Antibody Fv variants against a bacterial putative Se/S carrier protein

The target is a bacterial protein with a putative Se/S carrier protein-like domain, and the sequence here may be just one domain of it.

Target sequence: MHGLGKRVIMRGWTLRLGWWLVIDEGDCVAIFHSIHRVMKAEKVLKDQHLDVLLVPVPRSLSADCGMVVRYPRQIQTDVLRTLAEAKIDVIEVWLRQDGKYLRQI

Starting Fv: VH: EVQLVQSGAEVKKPGSSVKVSCKASGYDFTFYELHWVRQAPGQGLEWIGEIIPSVDVAHYNQKFKDRATLTVDKSTSTAYMELSSLRSEDTAVYYCARFPFGSSRDNEAVWGQGTLVTVSS VL: DIQMTQSPSSVSASVGDRVTITCKASQSVKDNLAWYQQKPGKSPKLLIYKASTLQSGVPSRFSDSGSGTDFTLTISSLQPEDFATYFCQQTFRIPITFGGGTKVEIK

A model of the two together, with the target as the first chain:
């Protein structure tokens, strides 16, 4: 099997869910207590126009609900501030670096 | 006005520890990563680590992991960097800083004035 | 760790000269690249961030081009206040790393 280092862009947005590149180097993933909290987090973050995506939890990590929020590390300050203002607690945050996940929170 | 104001210069003996303070003003201290960097005489800049005050979590350059401790006091908007087991090669100017990551809330650089730490017998 | 290699290590130039400084990352940093100016005894001063964005208050004679691994800072017409040391910084990966510096001095 060949790893795909390319993104496919269709209709003005990136199709990431069907490819192993859903979480790129330099991305963070945020883990929450429940699917309800993950969905609320995605909504408030997207309402602030932040570049976030709801994705399946990586196999090397675990989460109770199986879904996590992915964002570029570059916007982490904006993400964490928005979640705090909405009173949404994040359990863990992991950075994708060198093919591994480094715990950030 | 956004400022980072550091504690004054220190002279230390080998084997001792130093704790440098960095008081922030003019912005919401709790939501911005604060970084620590040092510059030995005639040398380049070396990253020590970062701390996120809102969650009180620090990350270290592996080189300093066993000797550096980053902490914050949110009530005074003050960050601290403690370096233990000092050696002569730890002589440097130590800076606290915010870095420009390029997002809407994190697109500025703010540097403290620097704290000279001299380690000598 | 991402190694940031600057060249040249120093350059002698006259007022009015075009000065070009390069910074090469050992791996892609995308656009997570900043340029600083540092004068003796002073903290670094930000010139450019996000590879091409000029910091407010910085003269337009400063510019950057590049992305990924190869970046170039250009001073289009050197002024007396531009004699200083210049550093690049990557913020894409931890540990955060800096170039070794380029000293721009009077010919």
């Amino acid at each position: 099997m060949h790893g795909l280092g390319k993104r496919v862009i269709m209709r003005g947005w990136t199709l990431r869910l069907g490819w192993w590149l859903v979480i790129d180097e330099g991305d963070c993933v945020a883990i929450f207590h429940s699917i309800h909290r993950v969905m609320k987090a995605e909504k408030v973050l997207k309402d602030q126009h932040l570049d976030v995506l709801l994705v399946p939890v990586p196999r090397s990590l675990s989460a109770d609900c199986g879904m996590v929020v992915r964002y570029p590390r570059q916007i982490q300050t904006d993400v964490l501030r928005t979640l705090a203002e909405a009173k949404i607690d994040v359990i863990e945050v992991w950075l994708r670096q060198d093919g591994k996940y480094l715990r950030q929170i | 006005e956004v400022q980072l104001v550091q504690s004054g210069a220190e002279v230390k003996k080998p084997g001792s520890s130093v704790k440098v303070s960095c008081k922030a003003s003019g912005y919401d201290f709790t939501f911005y990563e604060l970084h620590w960097v040092r510059q030995a005489p005639g040398q380049g800049l070396e990253w020590i680590g970062e701390i996120i005050p809102s969650v009180d979590v620090a990350h270290y350059n592996q080189k300093f992991k066993d000797r550096a401790t980053l902490t914050v006091d949110k009530s005074t908007s003050t960050a601290y960097m403690e370096l233990s087991s000092l050696r002569s090669e730890d002589t440097a100017v130590y800076y606290c800083a915010r870095f420009p990551f390029g997002s809407s809330r994190d697109n500025e650089a703010v540097w403290g004035q620097g704290t000279l730490v001299t380690v000598s017998s | 760790d991402i190694q940031m290699t600057q060249s040249p290590s120093s350059v002698s130039a006259s007022v009015g000269d075009r000065v070009t400084i390069t910074c090469k990352a050992s791996q892609s940093v995308k656009d997570n690249l900043a340029w600083y100016q540092q004068k003796p005894g002073k903290s670094p001063k930000l010139l450019i961030y996000k590879a091409s964005t000029l910091q407010s208050g910085v003269p337009s004679r400063f510019s950057d081009s590049g992305s990924g691994t190869d970046f170039t800072l250009t001073i289009s017409s050197l002024q007396p206040e531009d004699f200083a040391t210049y550093f690049c910084q990557q913020t894409f990966r931890i540990p955060i790393t800096f170039g070794g510096g380029t000293k721009v001095e009077i010919k």

The site spans a helix (Q76 to A84), loop residues including E25, R73, Q74 and V90, and strand residues including L95, Q97, Q104 and I105. Binder residues are labelled VH or VL, and all others are the target's. Numbering is sequential along each chain and follows no antibody scheme. Every structure and binding verdict here comes from computation, with no experiment behind it. Each design modifies the working design, meaning the best so far, initially the starting Fv.

1. VH H59K with VH R105T ranks far worse. Beforehand, VH H59 hydrogen-bonds to the Q104 backbone, while VH R105 lies against D78 and R81 and forms a salt bridge with E85. The variant cannot be placed reliably on the target, so its contacts offer no explanation.

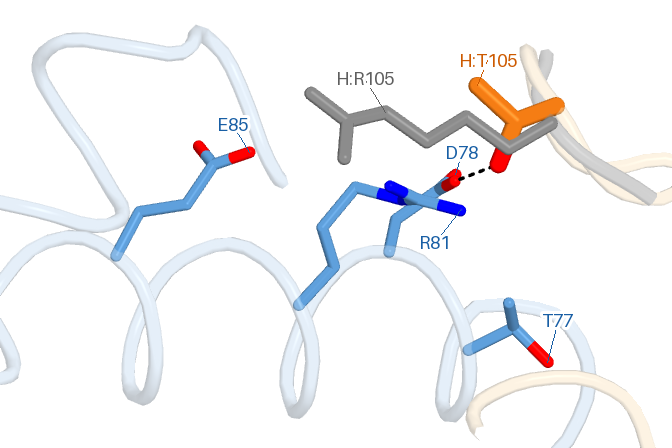
VH R105T beside target T77, D78, R81 and E85, with the old side chain gray, the new one orange and target residues blue. Only one of the repeated predictions is pictured each time, with dashes for its possible hydrogen bonds; the text follows the consensus of the predictions, so the two can differ.

2. VH D106S with VL K30N underperforms in silico. Serine loses the hydrogen bond and packing that VH D106 has with T77, and the salt bridge from VH E33 to R73 also goes. VL K30 only grazes E25, so the VH substitution is the likelier cause, though it is not isolated.

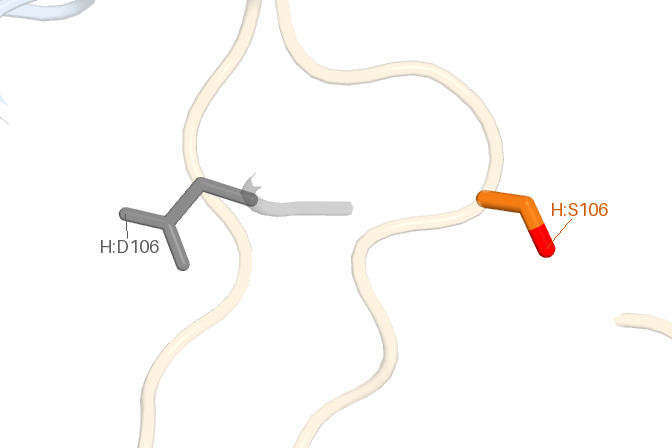
VH D106S, with the old binder superimposed on the new pose.

3. VH F31Q, VH H59S and VL D31L together rank about level with the working design. Glutamine gives up the ring's packing on R81 and A84, serine hardly reaches Q104, and leucine has no lasting contact. The Fv shifts, bringing VH I52 against T77 and VH S54 against R81, which may compensate.

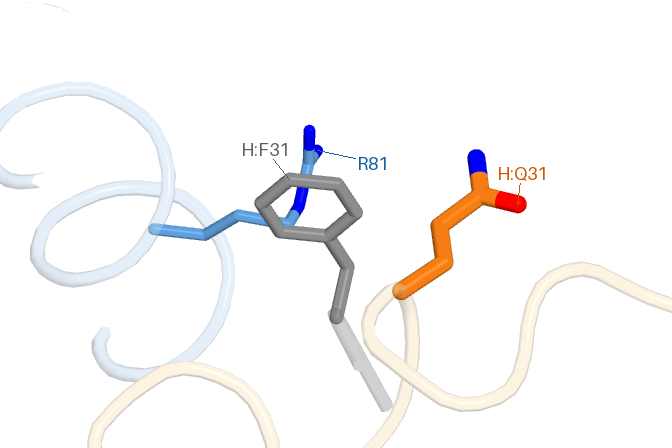
VH F31Q near target R81, with the old binder superimposed on the new pose.

4. Pairing VH F31Q with VL I94Q leaves predicted binding essentially unchanged. VH Q31 rests on R81 and hydrogen-bonds to E85. VL Q94 loses isoleucine's nonpolar contacts with L95 and L102 but retains the hydrogen bond to Q97, which uses the binder's backbone.

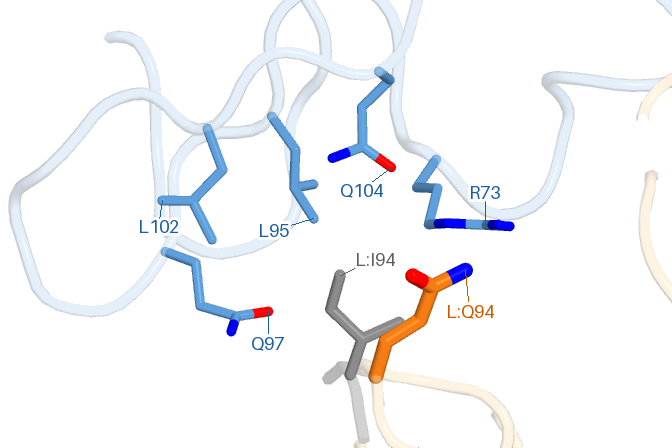
VL I94Q among target R73, L95, Q97, L102 and Q104.

5. The set VH E50K, VH F101Y and VL D31L comes out far behind in the prediction. In the working design, VH E50 forms a salt bridge with R73 and VH F101 leans on the same arginine. Lysine could turn that attraction into repulsion, but with several substitutions and no dependable pose, this remains an inference.

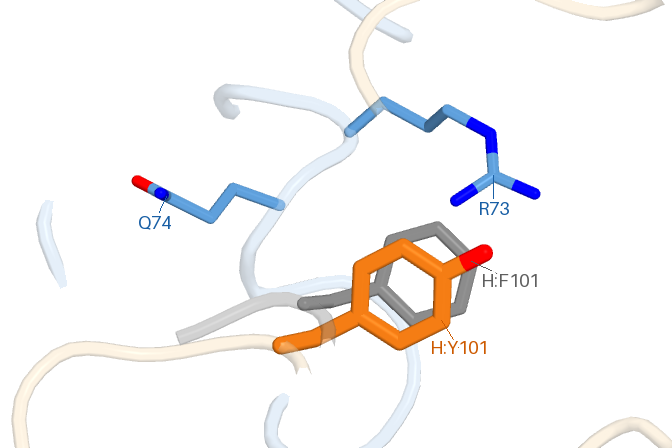
VH F101Y near target R73 and Q74, with the variant superimposed on the earlier pose.

6. VH D28S, VH F31Y and VH R105Y roughly tie with the working design in silico. VH position 28 has no steady contact either way, and VH Y31 still touches R81. VH Y105 abandons the arginine's helix contacts, but a shifted pose sets VH I52, VH V55 and VH V57 against Q76, L80 and I105 respectively, perhaps offsetting the loss.

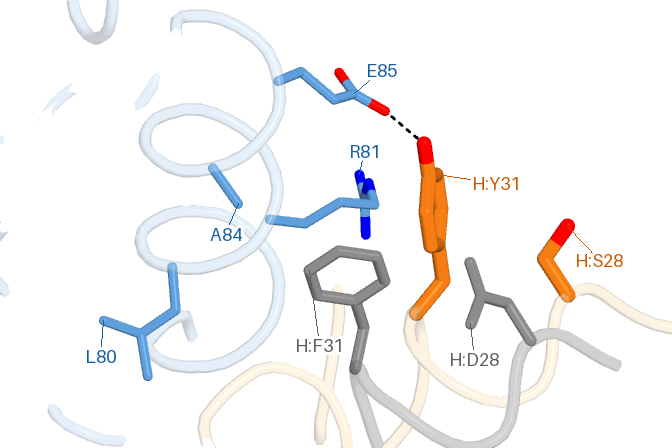
VH F31Y and VH D28S with target L80, R81, A84 and E85.

7. Combining VH H59K, VH S103T and VL R93L is predicted to boost binding. VH K59 preserves histidine's contacts with Q104, and VH T103 stays on I75 while adding a hydrogen bond to D78. VL L93 gives up salt bridges to E25 and D98 and lies against E25 and Q97, so those charge pairs appear dispensable. No single substitution can be credited, and all three enter the working design.

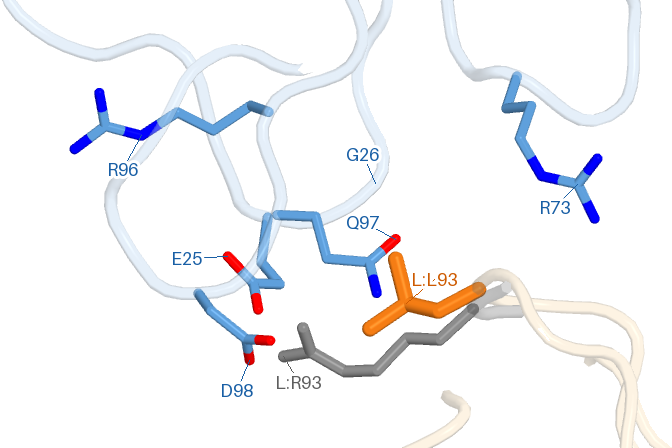
VL R93L with target E25, G26, R73, R96, Q97 and D98.

8. VH V55F with VH T103S outperforms the working design in silico. In CDR-H2, valine reaches only I105, whereas phenylalanine spans L80, V90 and I105. The restored VH S103 keeps threonine's contacts with I75 and D78. Fuller coverage of the hydrophobic patch is a plausible reason, although the VH E33 salt bridge to R73 also returns. Both substitutions are kept.

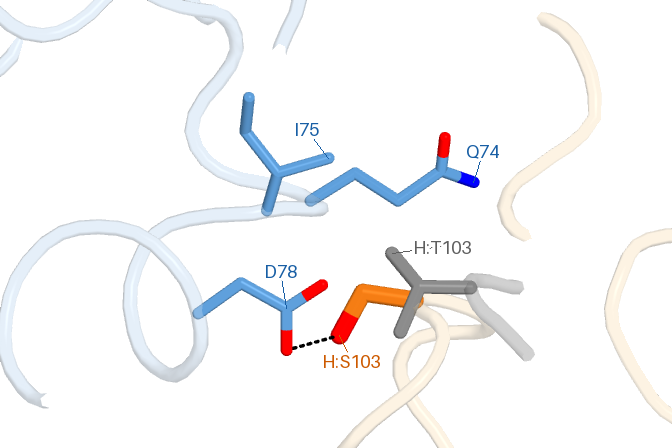
VH T103S beside target Q74, I75 and D78.

9. VH F55T with VL K50H is predicted to destabilize the complex severely. Threonine holds on to I105 but loses L80 and V90, and VH I52 also leaves I105. The VL substitution removes only a glancing contact with Q74. The likely cost is a small, polar side chain leaving the hydrophobic patch uncovered.

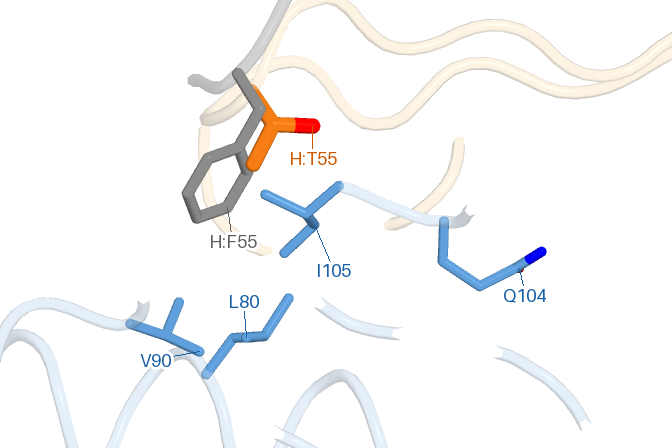
VH F55T with target L80, V90, Q104 and I105.

10. With VL N32Q and VL I94H, the design ranks worse. The longer VL Q32 touches Q74 without asparagine's hydrogen bond, suggesting that the amide is now poorly positioned. VL H94 trades packing on L102 for packing and a hydrogen bond with R73, keeping its backbone bond to Q97. Either substitution could be responsible.

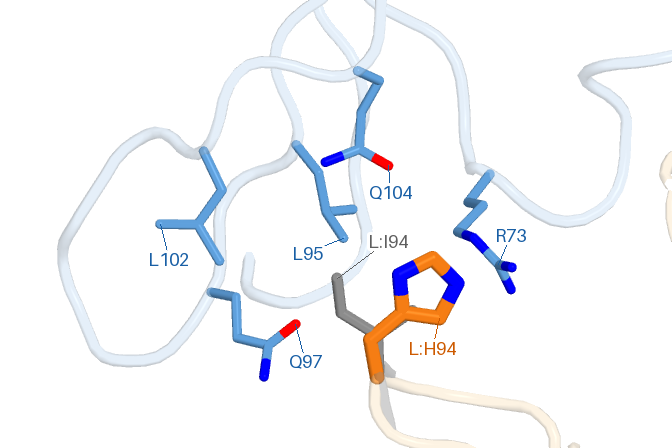
VL I94H among target R73, L95, Q97, L102 and Q104.

11. VH R105Y plus VL K30D is predicted to diminish binding sharply. Tyrosine merely brushes R81, losing arginine's contacts with D78 and E85. The same substitution is tolerated in design 6, but here no new contacts make up for it. VL D30 also puts negative charge where lysine skimmed the acidic E25, which may contribute.

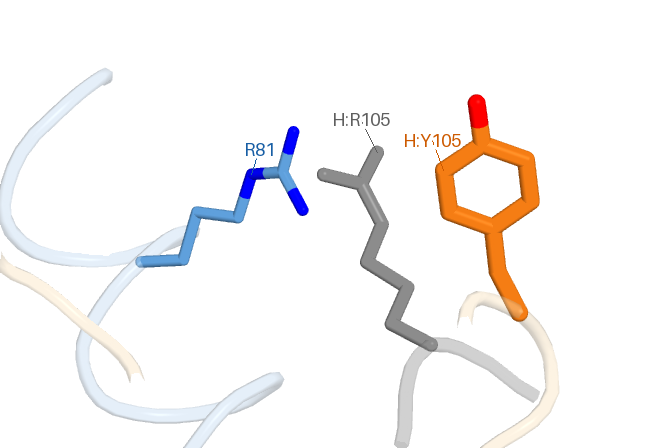
VH R105Y near target R81, with the old binder superimposed on the new pose.

12. VH F31Y with VH F55Y makes little difference to the prediction. VH Y31 still covers R81 and A84 and extends to E85. VH Y55 keeps V90 and I105, exchanging the L80 contact for a hydrogen bond to the V90 backbone. Both sites seem to accept either ring, and the working design keeps its phenylalanines.

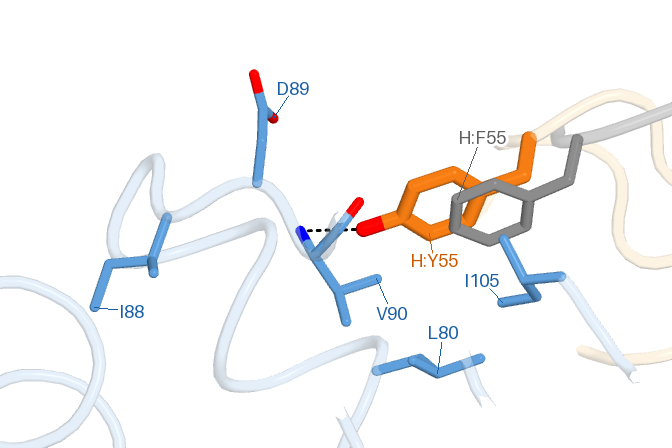
VH F55Y with target L80, I88, D89, V90 and I105.

13. VH P100K with VH R105T comes out ahead in the prediction. Where proline has no stable contact, VH K100 lies along T77 and forms a salt bridge with D78, albeit near the positive R81. VH T105 lets go of the target, while VH S103 gains a backbone hydrogen bond to D78 and VH S104 bonds to R81. CDR-H3 seems to find another grip on the helix, which may explain the contrast with design 1. Both substitutions are carried forward.

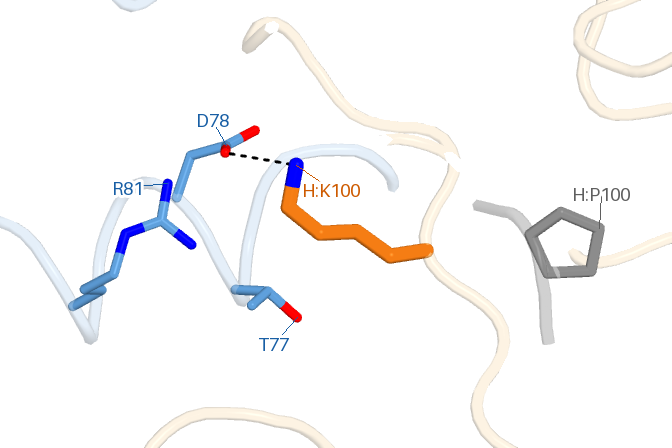
VH P100K beside target T77, D78 and R81.

14. VH D106E with VL F92M underperforms in silico. VH D106 now forms a salt bridge with R81, which glutamate fails to keep despite having the same charge, and VH S104 loses its bonds to D78 and R81. Methionine only skims E25 and G26, where the ring sat snugly. New contacts from VL K30 to D24 and E25 apparently cannot compensate.

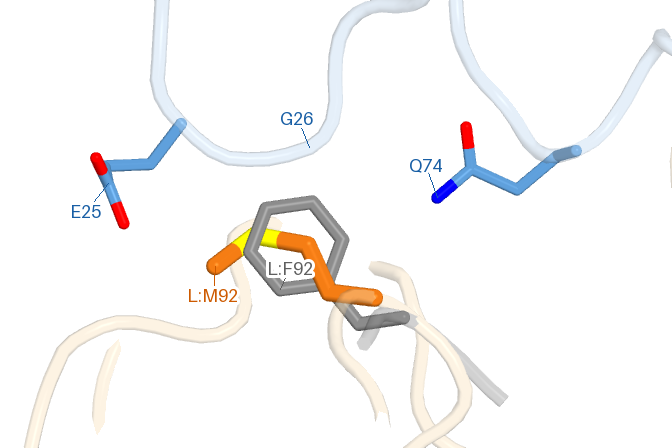
VL F92M near target E25, G26 and Q74.

15. Together, VH F31E, VH D106W and VL L93S rank far worse. They remove a ring from R81 and A84, replace the acidic partner of R81 with a bulky group, and shrink the side chain lying on E25 and Q97. No trustworthy pose emerges, so the damage cannot be apportioned.

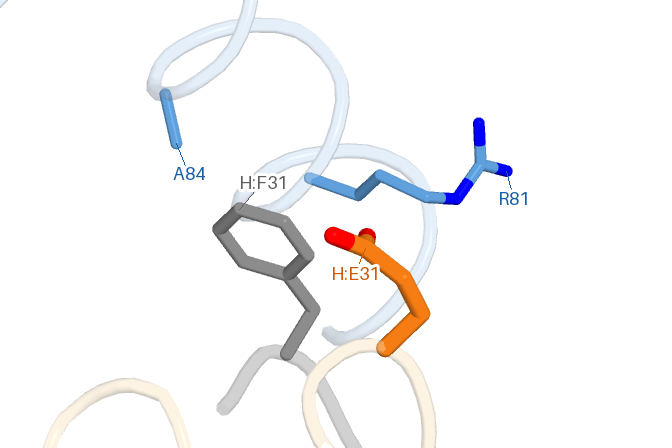
VH F31E beside target R81 and A84.

The best overall is design 13, which ranks far better than the start and has a confidently predicted interface. It carries VH V55F, VH H59K, VH P100K, VH R105T and VL R93L.

Final Fv: VH: EVQLVQSGAEVKKPGSSVKVSCKASGYDFTFYELHWVRQAPGQGLEWIGEIIPSFDVAKYNQKFKDRATLTVDKSTSTAYMELSSLRSEDTAVYYCARFKFGSSTDNEAVWGQGTLVTVSS VL: DIQMTQSPSSVSASVGDRVTITCKASQSVKDNLAWYQQKPGKSPKLLIYKASTLQSGVPSRFSDSGSGTDFTLTISSLQPEDFATYFCQQTFLIPITFGGGTKVEIK

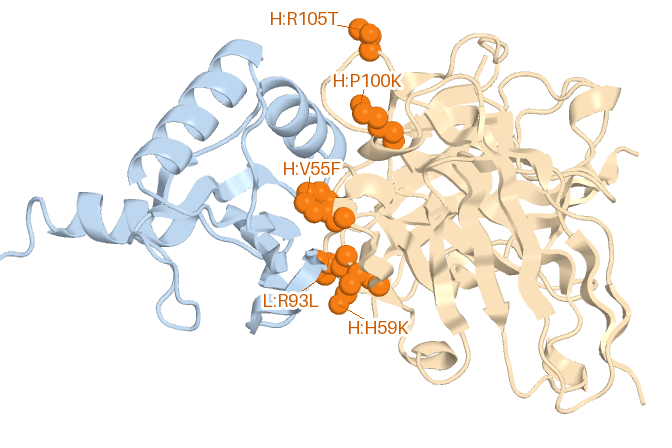
The final complex, with the target pale blue, the binder pale orange and side chains that differ from the start as orange spheres.

The predictions favor an aromatic ring at VH 55, covering L80, V90 and I105. Along the helix they favor a polar CDR-H3, with VH K100 paired to D78, VH D106 paired to R81, and VH S103 and VH S104 supplying hydrogen bonds. At the neighboring loop, acidic VH E50 meets R73 and the short amide of VL N32 bonds to Q74. Hydrophobic VL F92, VL L93 and VL I94 cover E25, G26, L95 and Q97. VH 31 is more forgiving, accepting tyrosine or glutamine in the combinations tried.

The predictions disfavor designs with a small polar residue at VH 55, a positive charge at VH 50, a replacement for VH D106, or loss of VH R105 without compensating contacts. Because every substitution comes with others, these preferences are inferences about individual positions.